# Designing a nanobody against a winged helix-turn-helix protein

The target is a winged helix-turn-helix domain-containing protein from Streptomyces shenzhenensis.

Target sequence: MTDGHRPAGRLALHPDTRAVTLDGRTVRLSRKEFQLLALFVAEPDTVHTAAELVRRVWHAPPLPEAGPAVDVEVARLRAKLGFPPFLHGRRGAGYRLDASALSEAGPADAEGADPE

Starting nanobody, numbered sequentially along the chain: QVQLQESGGGLVQAGGSLRLSCAASGGTFSSRAMGWFRQAPGKEREFVAASLGIIDFTYYADSVRGRFTISRDNAKNTVYLEMNSLKPEDTAVYYCAASGRFILRLSRPEGYGFWGQGTQVTVSS

Modelled complex:
């Protein structure tokens, strides 16, 4: 288990601060970047189309002009995460996060622990 | 530490409706991801629905999408699961869960740090 490949290290989301821990470093995301990453983490190994992301993250009808806004935000997210190999996809094809990038939660988390 | 208490389970006929509640105490509520899971006898605990808290984002297992609705009331520190069009295969113990320090994989039990005791839902034909 532990001596298998870990392609991108541990990815964990911090909702209180919209921060992400990736391989021990903390990255602050915008609201939209965090919302996108949260959806990808919640449903990994699934291709999310721009139309789906407009509907679920922007809460808007999936009009053709809305797709470029999704692509811009995903590009910003990738850049902030250091172009991680576990986040796949491109304009027109949709986006997918590899489940292998995710860490397992511990048995219980201490209340009040803040990763600041 | 967060403590969770489910309520609202019971016996209902197929096609019926039921609303589950999960009261949270002992910790921060409004920013936590909250989830519902269920476990039928002899099966693994399976994901039902999640709400991210800090953002208005919910998502559902395919088997319940369109029939179940997760919602939350931050003033009461409570998350709800409204279950409509119930089927016998929805019979299970339903568990409320809350994220710990990090949001990891919310469709898996490992993504949650705190769990309730469960409430039984039985759907008769």
């Amino acid at each position: 288990m532990t001596d298998g490949h870990r392609p991108a290290g541990r990815l964990a989301l911090h909702p209180d601060t919209r921060a992400v821990t990736l391989d021990g470093r903390t990255v602050r995301l915008s609201r939209k970047e965090f919302q996108l990453l949260a959806l990808f983490v919640a449903e990994p190994d699934t291709v999310h189309t721009a139309a789906e992301l407009v509907r679920r993250v922007w809460h808007a009808p999936p009009l053709p002009e809305a797709g470029p806004a999704v692509d811009v935000e995903v590009a910003r997210l990738r850049a902030k995460l250091g172009f991680p190999p576990f986040l796949h996809g491109r304009r027109g094809a949709g986006y997918r996060l590899d489940a292998s990038a995710l860490s397992e939660a511990g048995p219980a988390d201490a209340e009040g622990a803040d990763p600041e | 530490q967060v403590q969770l208490q489910e309520s609202g389970g019971g016996l209902v006929q197929a096609g019926g409706s039921l609303r589950l509640s999960c009261a949270a105490s002992g910790g921060t509520f409004s920013s936590r991801a909250m989830g519902w899971f269920r476990q039928a006898p002899g099966k693994e605990r399976e994901f039902v629905a999640a709400s991210l808290g800090i953002i208005d984002f919910t998502y559902y297992a395919d088997s319940v999408r369109g029939r179940f609705t997760i919602s939350r009331d931050n003033a009461k520190n409570t998350v709800y699961l409204e279950m409509n069009s119930l089927k016998p295969e929805d019979t299970a113990v339903y568990y409320c869960a809350a994220s710990g320090r990090f949001i990891l994989r919310l469709s898996r039990p490992e993504g949650y740090g705190f769990w309730g005791q469960g409430t039984q839902v039985t759907v008769s034909s």

Every structure and every effect on binding described here is a computational prediction, not a measurement.

## F102Y

The predicted verdict on F102Y is essentially unchanged binding. In the binder's CDR3, Phe102 rests against target strand residues Ala12, Leu13 and His14. Tyrosine keeps Ala12 and His14 but loses Leu13, and its hydroxyl finds no hydrogen-bond partner. The starting design remains the running best.

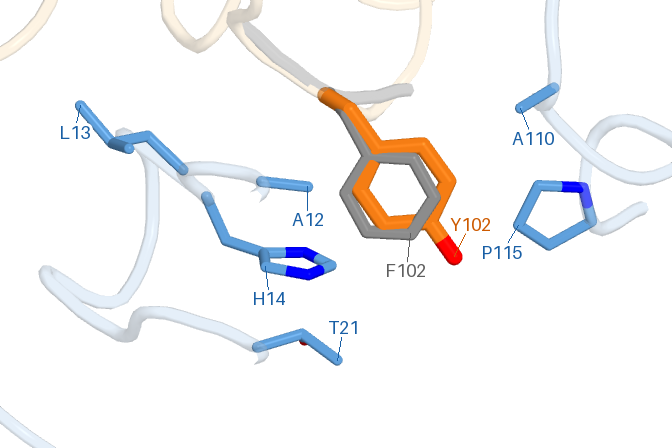
F102Y near target Ala12, Leu13 and His14, with the old side chain gray, the new one orange and target residues blue. Throughout, dashed lines are the polar contacts of just the one model drawn; the text counts only contacts that most of the models share.

## F102Y and R105H

This variant likely binds on par with the running best. Binder Tyr102 behaves as before. Further along CDR3, Arg105 touches target Pro44, whereas histidine touches target Leu102 instead. The pose shifts, and binder Phe57 loses target Arg56. Contacts are rearranged with no evident gain, and neither substitution is kept.

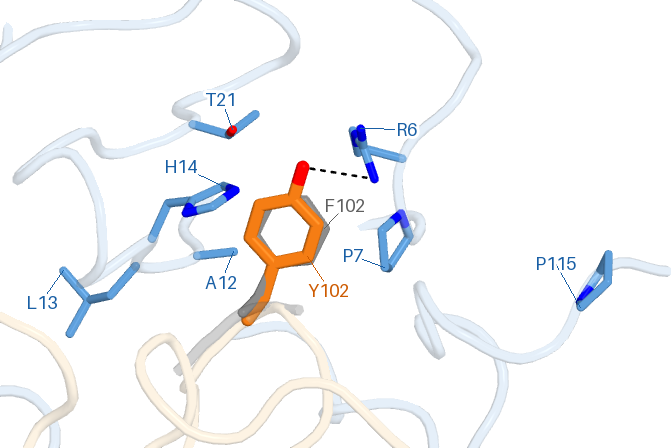
F102Y with target Ala12, Leu13 and His14.

## S31N and F114W

The S31N, F114W variant is predicted to bind about as well as the running best. In CDR1, Ser31 hydrogen-bonds to target Asp16, while asparagine merely touches it. In CDR3, Phe114 has no steady partner. In a shifted pose, tryptophan lies along target Ala113, Asp114 and Pro115 and hydrogen-bonds to the Ala113 backbone. These residues belong to the target's C-terminal tail, which may be too mobile to reward contact. Both substitutions are dropped.

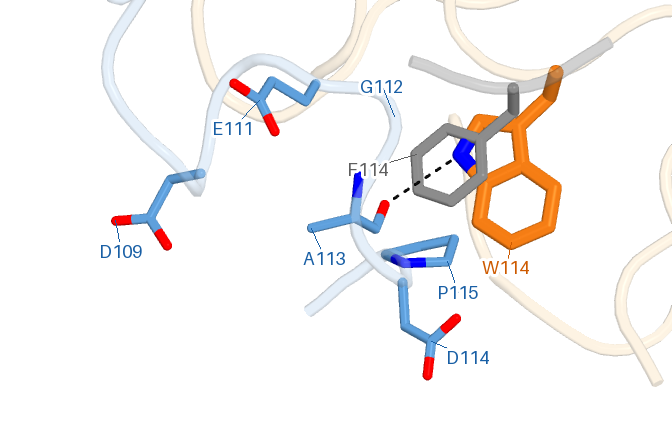
F114W with target Ala113, Asp114 and Pro115.

## G100N and L104Y

Between this variant and the running best, the prediction favors neither. CDR3 Gly100 makes no steady contact, and asparagine only grazes target Ala110 and Gly112. Binder Leu104 touches target Ala105, whereas the longer tyrosine reaches Gly106 and Pro107. One small patch is traded for another, and the running best stands.

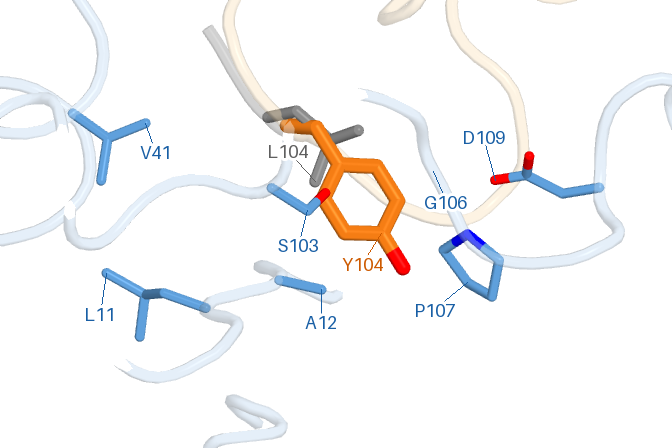
L104Y with target Gly106 and Pro107.

## I54L

The I54L change is predicted to be neutral for binding. In CDR2, Ile54 sits against Phe34 on a target helix. Leucine, its differently branched isomer, touches target Asp16 instead as the pose shifts. This particular contact with Phe34 therefore seems dispensable. Ile54 stays.

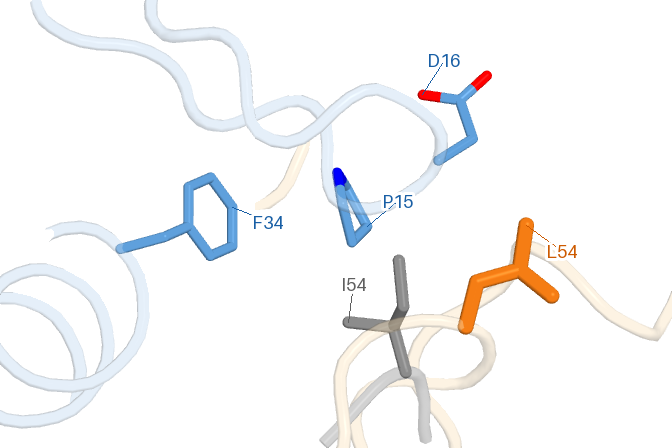
I54L with target Pro15, Asp16 and Phe34.

## E110L

For E110L, the computed verdict is no real change in binding. CDR3 Glu110 only brushes target Glu104, and leucine just as lightly brushes Glu104 and Ala105. Removing a negative charge near another might seem useful, but the two are probably too loosely associated for it to matter. Glu110 is retained.

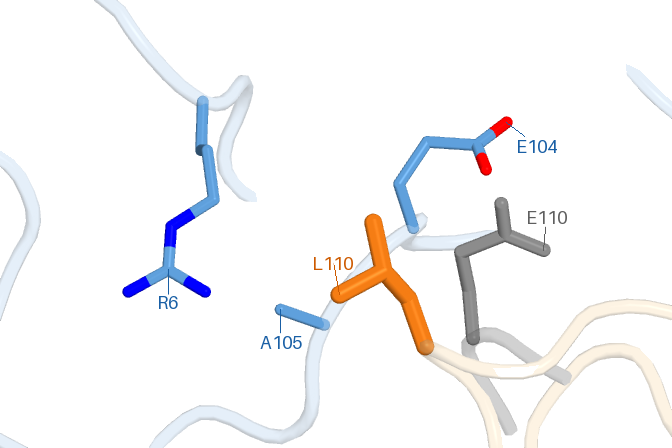
E110L with target Glu104 and Ala105.

## I54F

With I54F, predicted binding is level with the running best. Where binder Ile54 touches target Phe34, the larger ring also reaches Pro15 and Ala38, and a backbone hydrogen bond forms with Gln35. The site evidently has room for an aromatic group, though the contacts do not explain why filling it earns nothing. The substitution is not kept.

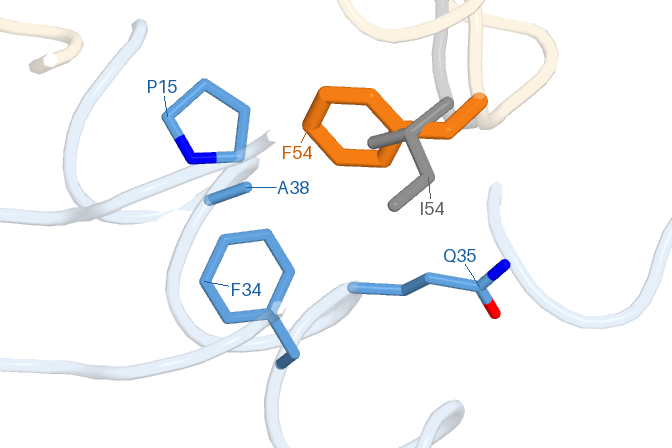
I54F with target Pro15, Phe34, Gln35 and Ala38, the old binder laid onto the new pose.

## Y59K and I103L

The Y59K, I103L variant is predicted to be a better binder than the running best. In CDR2, Tyr59 leans against target Glu43, and lysine turns that contact into a salt bridge. In CDR3, Ile103 forms a backbone-to-backbone hydrogen bond with target Leu13 and touches Pro15. Leucine preserves the bond and settles against Leu13 and Ala38, between the target's strand and helix.

Charge pairing and a better hydrophobic fit are both plausible causes, and their shares cannot be separated. This variant becomes the running best.

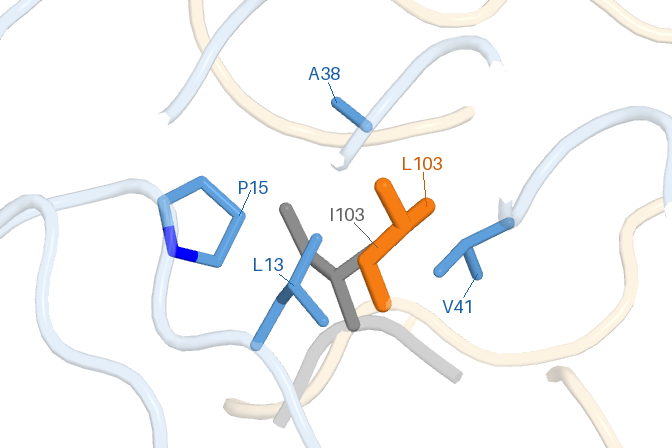
I103L with target Leu13, Pro15, Ala38 and Val41.

## I54Q and R101L

Of this variant and the running best, the better predicted binder is the running best. Binder Ile54 now touches target Phe34 and Ala38. Glutamine keeps Phe34, loses Ala38, and makes hydrogen bonds involving Pro15 and Gln35. In CDR3, Arg101 forms a salt bridge with target Asp114, whereas leucine only skims His14.

The cost may come from placing a polar amide on a nonpolar patch, from removing a positive charge beside the acidic tail, or from both. The pair is discarded.

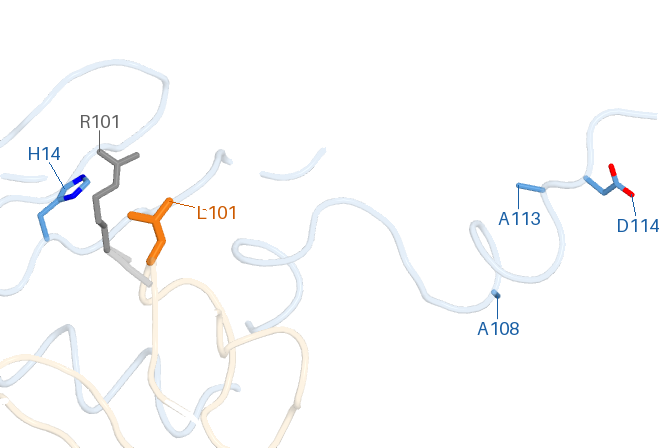
R101L with target His14 and Asp114.

## R101K and E110K

Together, R101K and E110K are expected to be neutral for binding. Binder Lys101 gives up arginine's bridge to target Asp114 and touches Pro115. Binder Lys110 loses the faint contact with Glu104, and the bridge from binder Lys59 to target Glu43 also disappears. Neither salt bridge looks indispensable, although the greater positive charge could be compensating. The running best is unchanged.

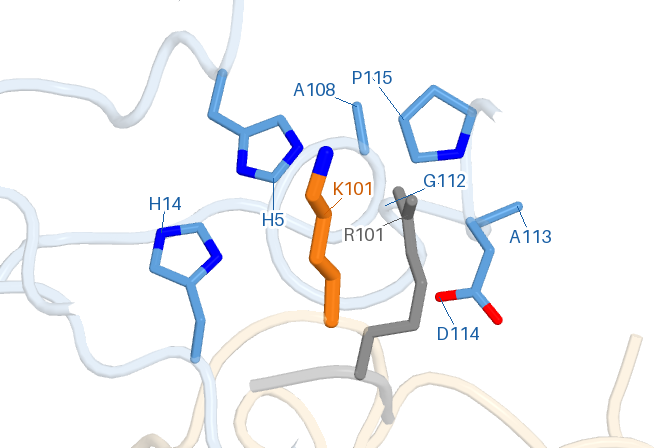
R101K with target Asp114 and Pro115.

## F102M

The modelled verdict on F102M is about the same binding. In the running best, binder Phe102 touches target Ala12, His14, Gly106 and Pro107. Flexible methionine keeps Ala12 and His14 and exchanges the others for Ser103, Ala105 and Asp109. An aromatic ring appears unnecessary here, but methionine offers no advantage and is not adopted.

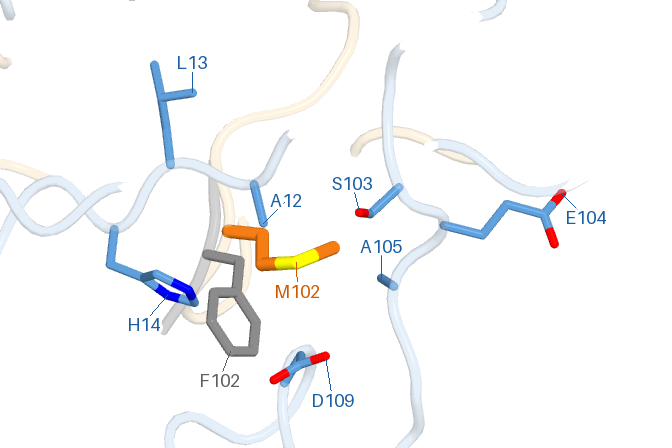
F102M with target Ala12, His14, Ser103, Ala105 and Asp109.

## F102L

The F102L variant is also likely on par with the running best. Binder Leu102 holds target Ala12 and His14, and touches Asp109 in place of Gly106 and Pro107. Like methionine, it brings an uncharged side chain up to a carboxylate with which it cannot pair. Phe102 stays.

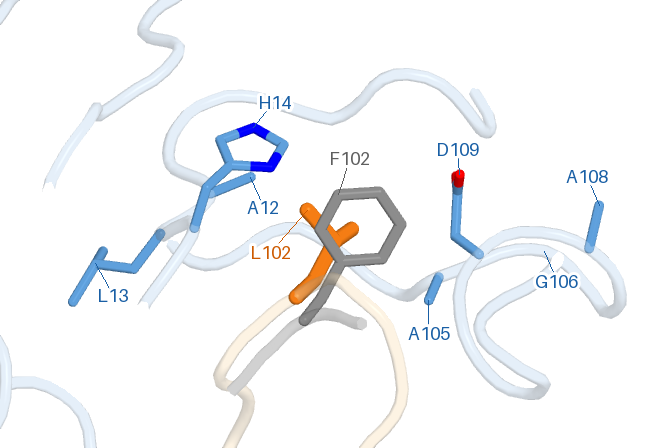
F102L with target Ala12, His14 and Asp109.

## L52T and L103R

The L52T, L103R variant is predicted to be a far worse binder than the running best. Beforehand, CDR2 Leu52 covers target Ala38 and Ala42, while CDR3 Leu103 contacts Leu13 and Ala38 and bonds to the Leu13 backbone. The variant cannot be placed reliably on the target, so its contacts are unknown.

Threonine is smaller and more polar than leucine, and arginine would bring a charge into a hydrophobic site. Either could undermine this patch, and both are rejected.

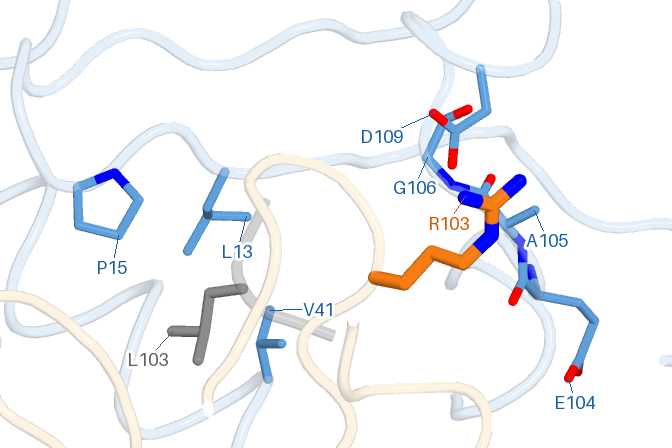
L103R with target Leu13, Pro15 and Val41, the variant laid onto the earlier design's pose.

## F102K and G113A

Between this variant and the running best, the prediction favors the variant. Binder Lys102 keeps phenylalanine's contacts with target Ala12 and His14 and reaches Asp109 in place of Gly106 and Pro107. In CDR3, Gly113 has no steady partner, whereas alanine touches target Ala110. Binder Leu106 also gains a backbone-to-backbone hydrogen bond with target Ala42.

Leucine at 102 touches the same target residues without benefit, so lysine's charge may matter. Alanine could equally help by steadying the loop. Both substitutions are carried forward in the new running best.

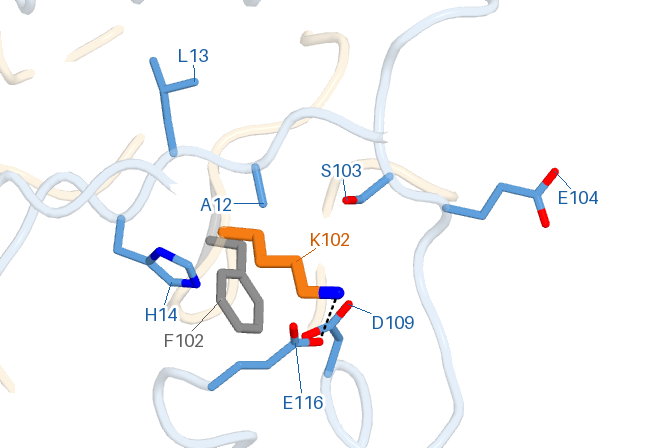
F102K with target Ala12, His14 and Asp109.

## R105P

The R105P change is predicted to help binding by a large margin. Binder Arg105 touches target Pro44, and proline contacts both Pro44 and target Leu102. In CDR2, Asp56 also gains a backbone hydrogen bond with target Arg56.

Proline's compact, nonpolar ring suits these neighbors, and its restricted backbone may hold CDR3 in a shape that fits. Histidine, tried earlier alongside F102Y, reached Leu102 but lost Pro44 and brought no gain, so touching Leu102 alone seems insufficient. This variant becomes the running best.

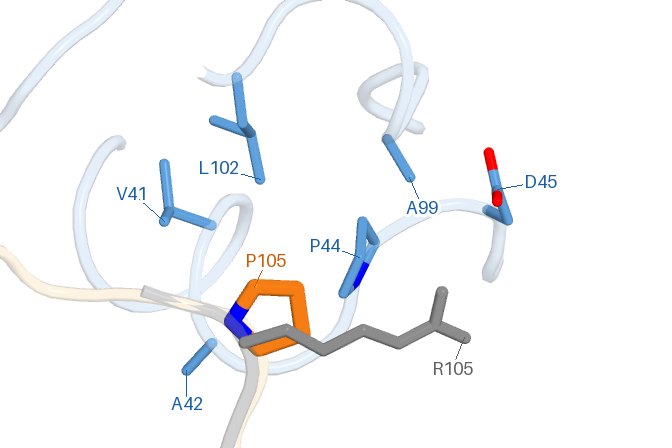
R105P with target Pro44 and Leu102.

## D56W and L106V

The predicted verdict on D56W with L106V is unchanged binding. Binder Trp56 touches target His59 and loses aspartate's backbone hydrogen bond with Arg56, but binder Thr58 now makes such a bond. In CDR3, valine preserves both of Leu106's interactions with target Ala42, the nonpolar contact and the backbone bond. The losses appear to be offset, and neither substitution is kept.

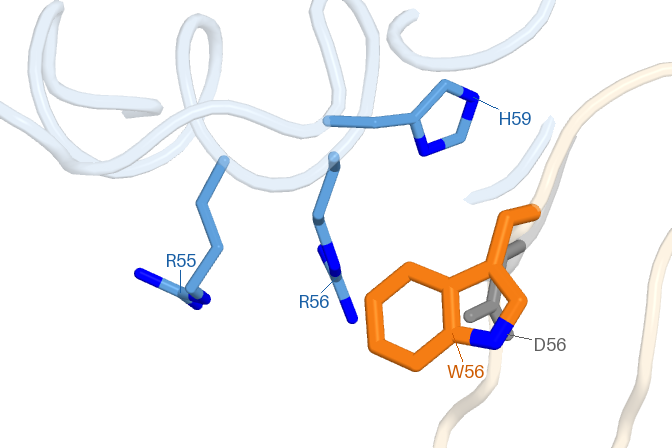
D56W with target Arg55, Arg56 and His59.

## The final design

The best design overall carries Y59K, F102K, I103L, R105P and G113A. It is predicted to bind far better than the starting nanobody, with a confidently modelled interface.

Final sequence: QVQLQESGGGLVQAGGSLRLSCAASGGTFSSRAMGWFRQAPGKEREFVAASLGIIDFTKYADSVRGRFTISRDNAKNTVYLEMNSLKPEDTAVYYCAASGRKLLPLSRPEGYAFWGQGTQVTVSS

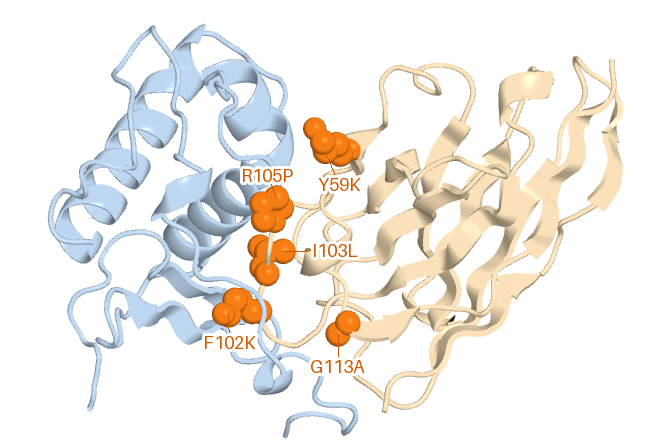
The final complex, with the target pale blue, the binder pale orange and side chains that differ from the start as orange spheres.

## What the target wants from a binder

The predictions favor a hydrophobic center. Binder Leu103 fits among target Leu13, Pro15, Ala38 and Val41, while CDR2 Leu52, Ile54, Ile55 and Phe57 cover the helix from Phe34 to Ala42. Backbone hydrogen bonds tie binder Leu103 to target Leu13 and binder Leu106 to target Ala42. Proline at binder position 105, against target Pro44 and Leu102, is the only gain traced to a single substitution.

Around this center, the models favor positive side chains facing the target's acids. In the final complex, binder Lys59 pairs with Glu43, Arg101 with Asp16, and Lys102 with Asp109. Lys102 also hydrogen-bonds to target Ser103 and the Glu104 backbone. The individual worth of these charges is uncertain, as is that of binder Ala113, which touches target Ala110.

The predictions argue against making the center polar or charged, most strongly through L52T with L103R, and also against I54Q with R101L. Swapping hydrophobic side chains at binder positions 54 or 102, or reaching for the target's tail with bulkier residues, brings no predicted gain.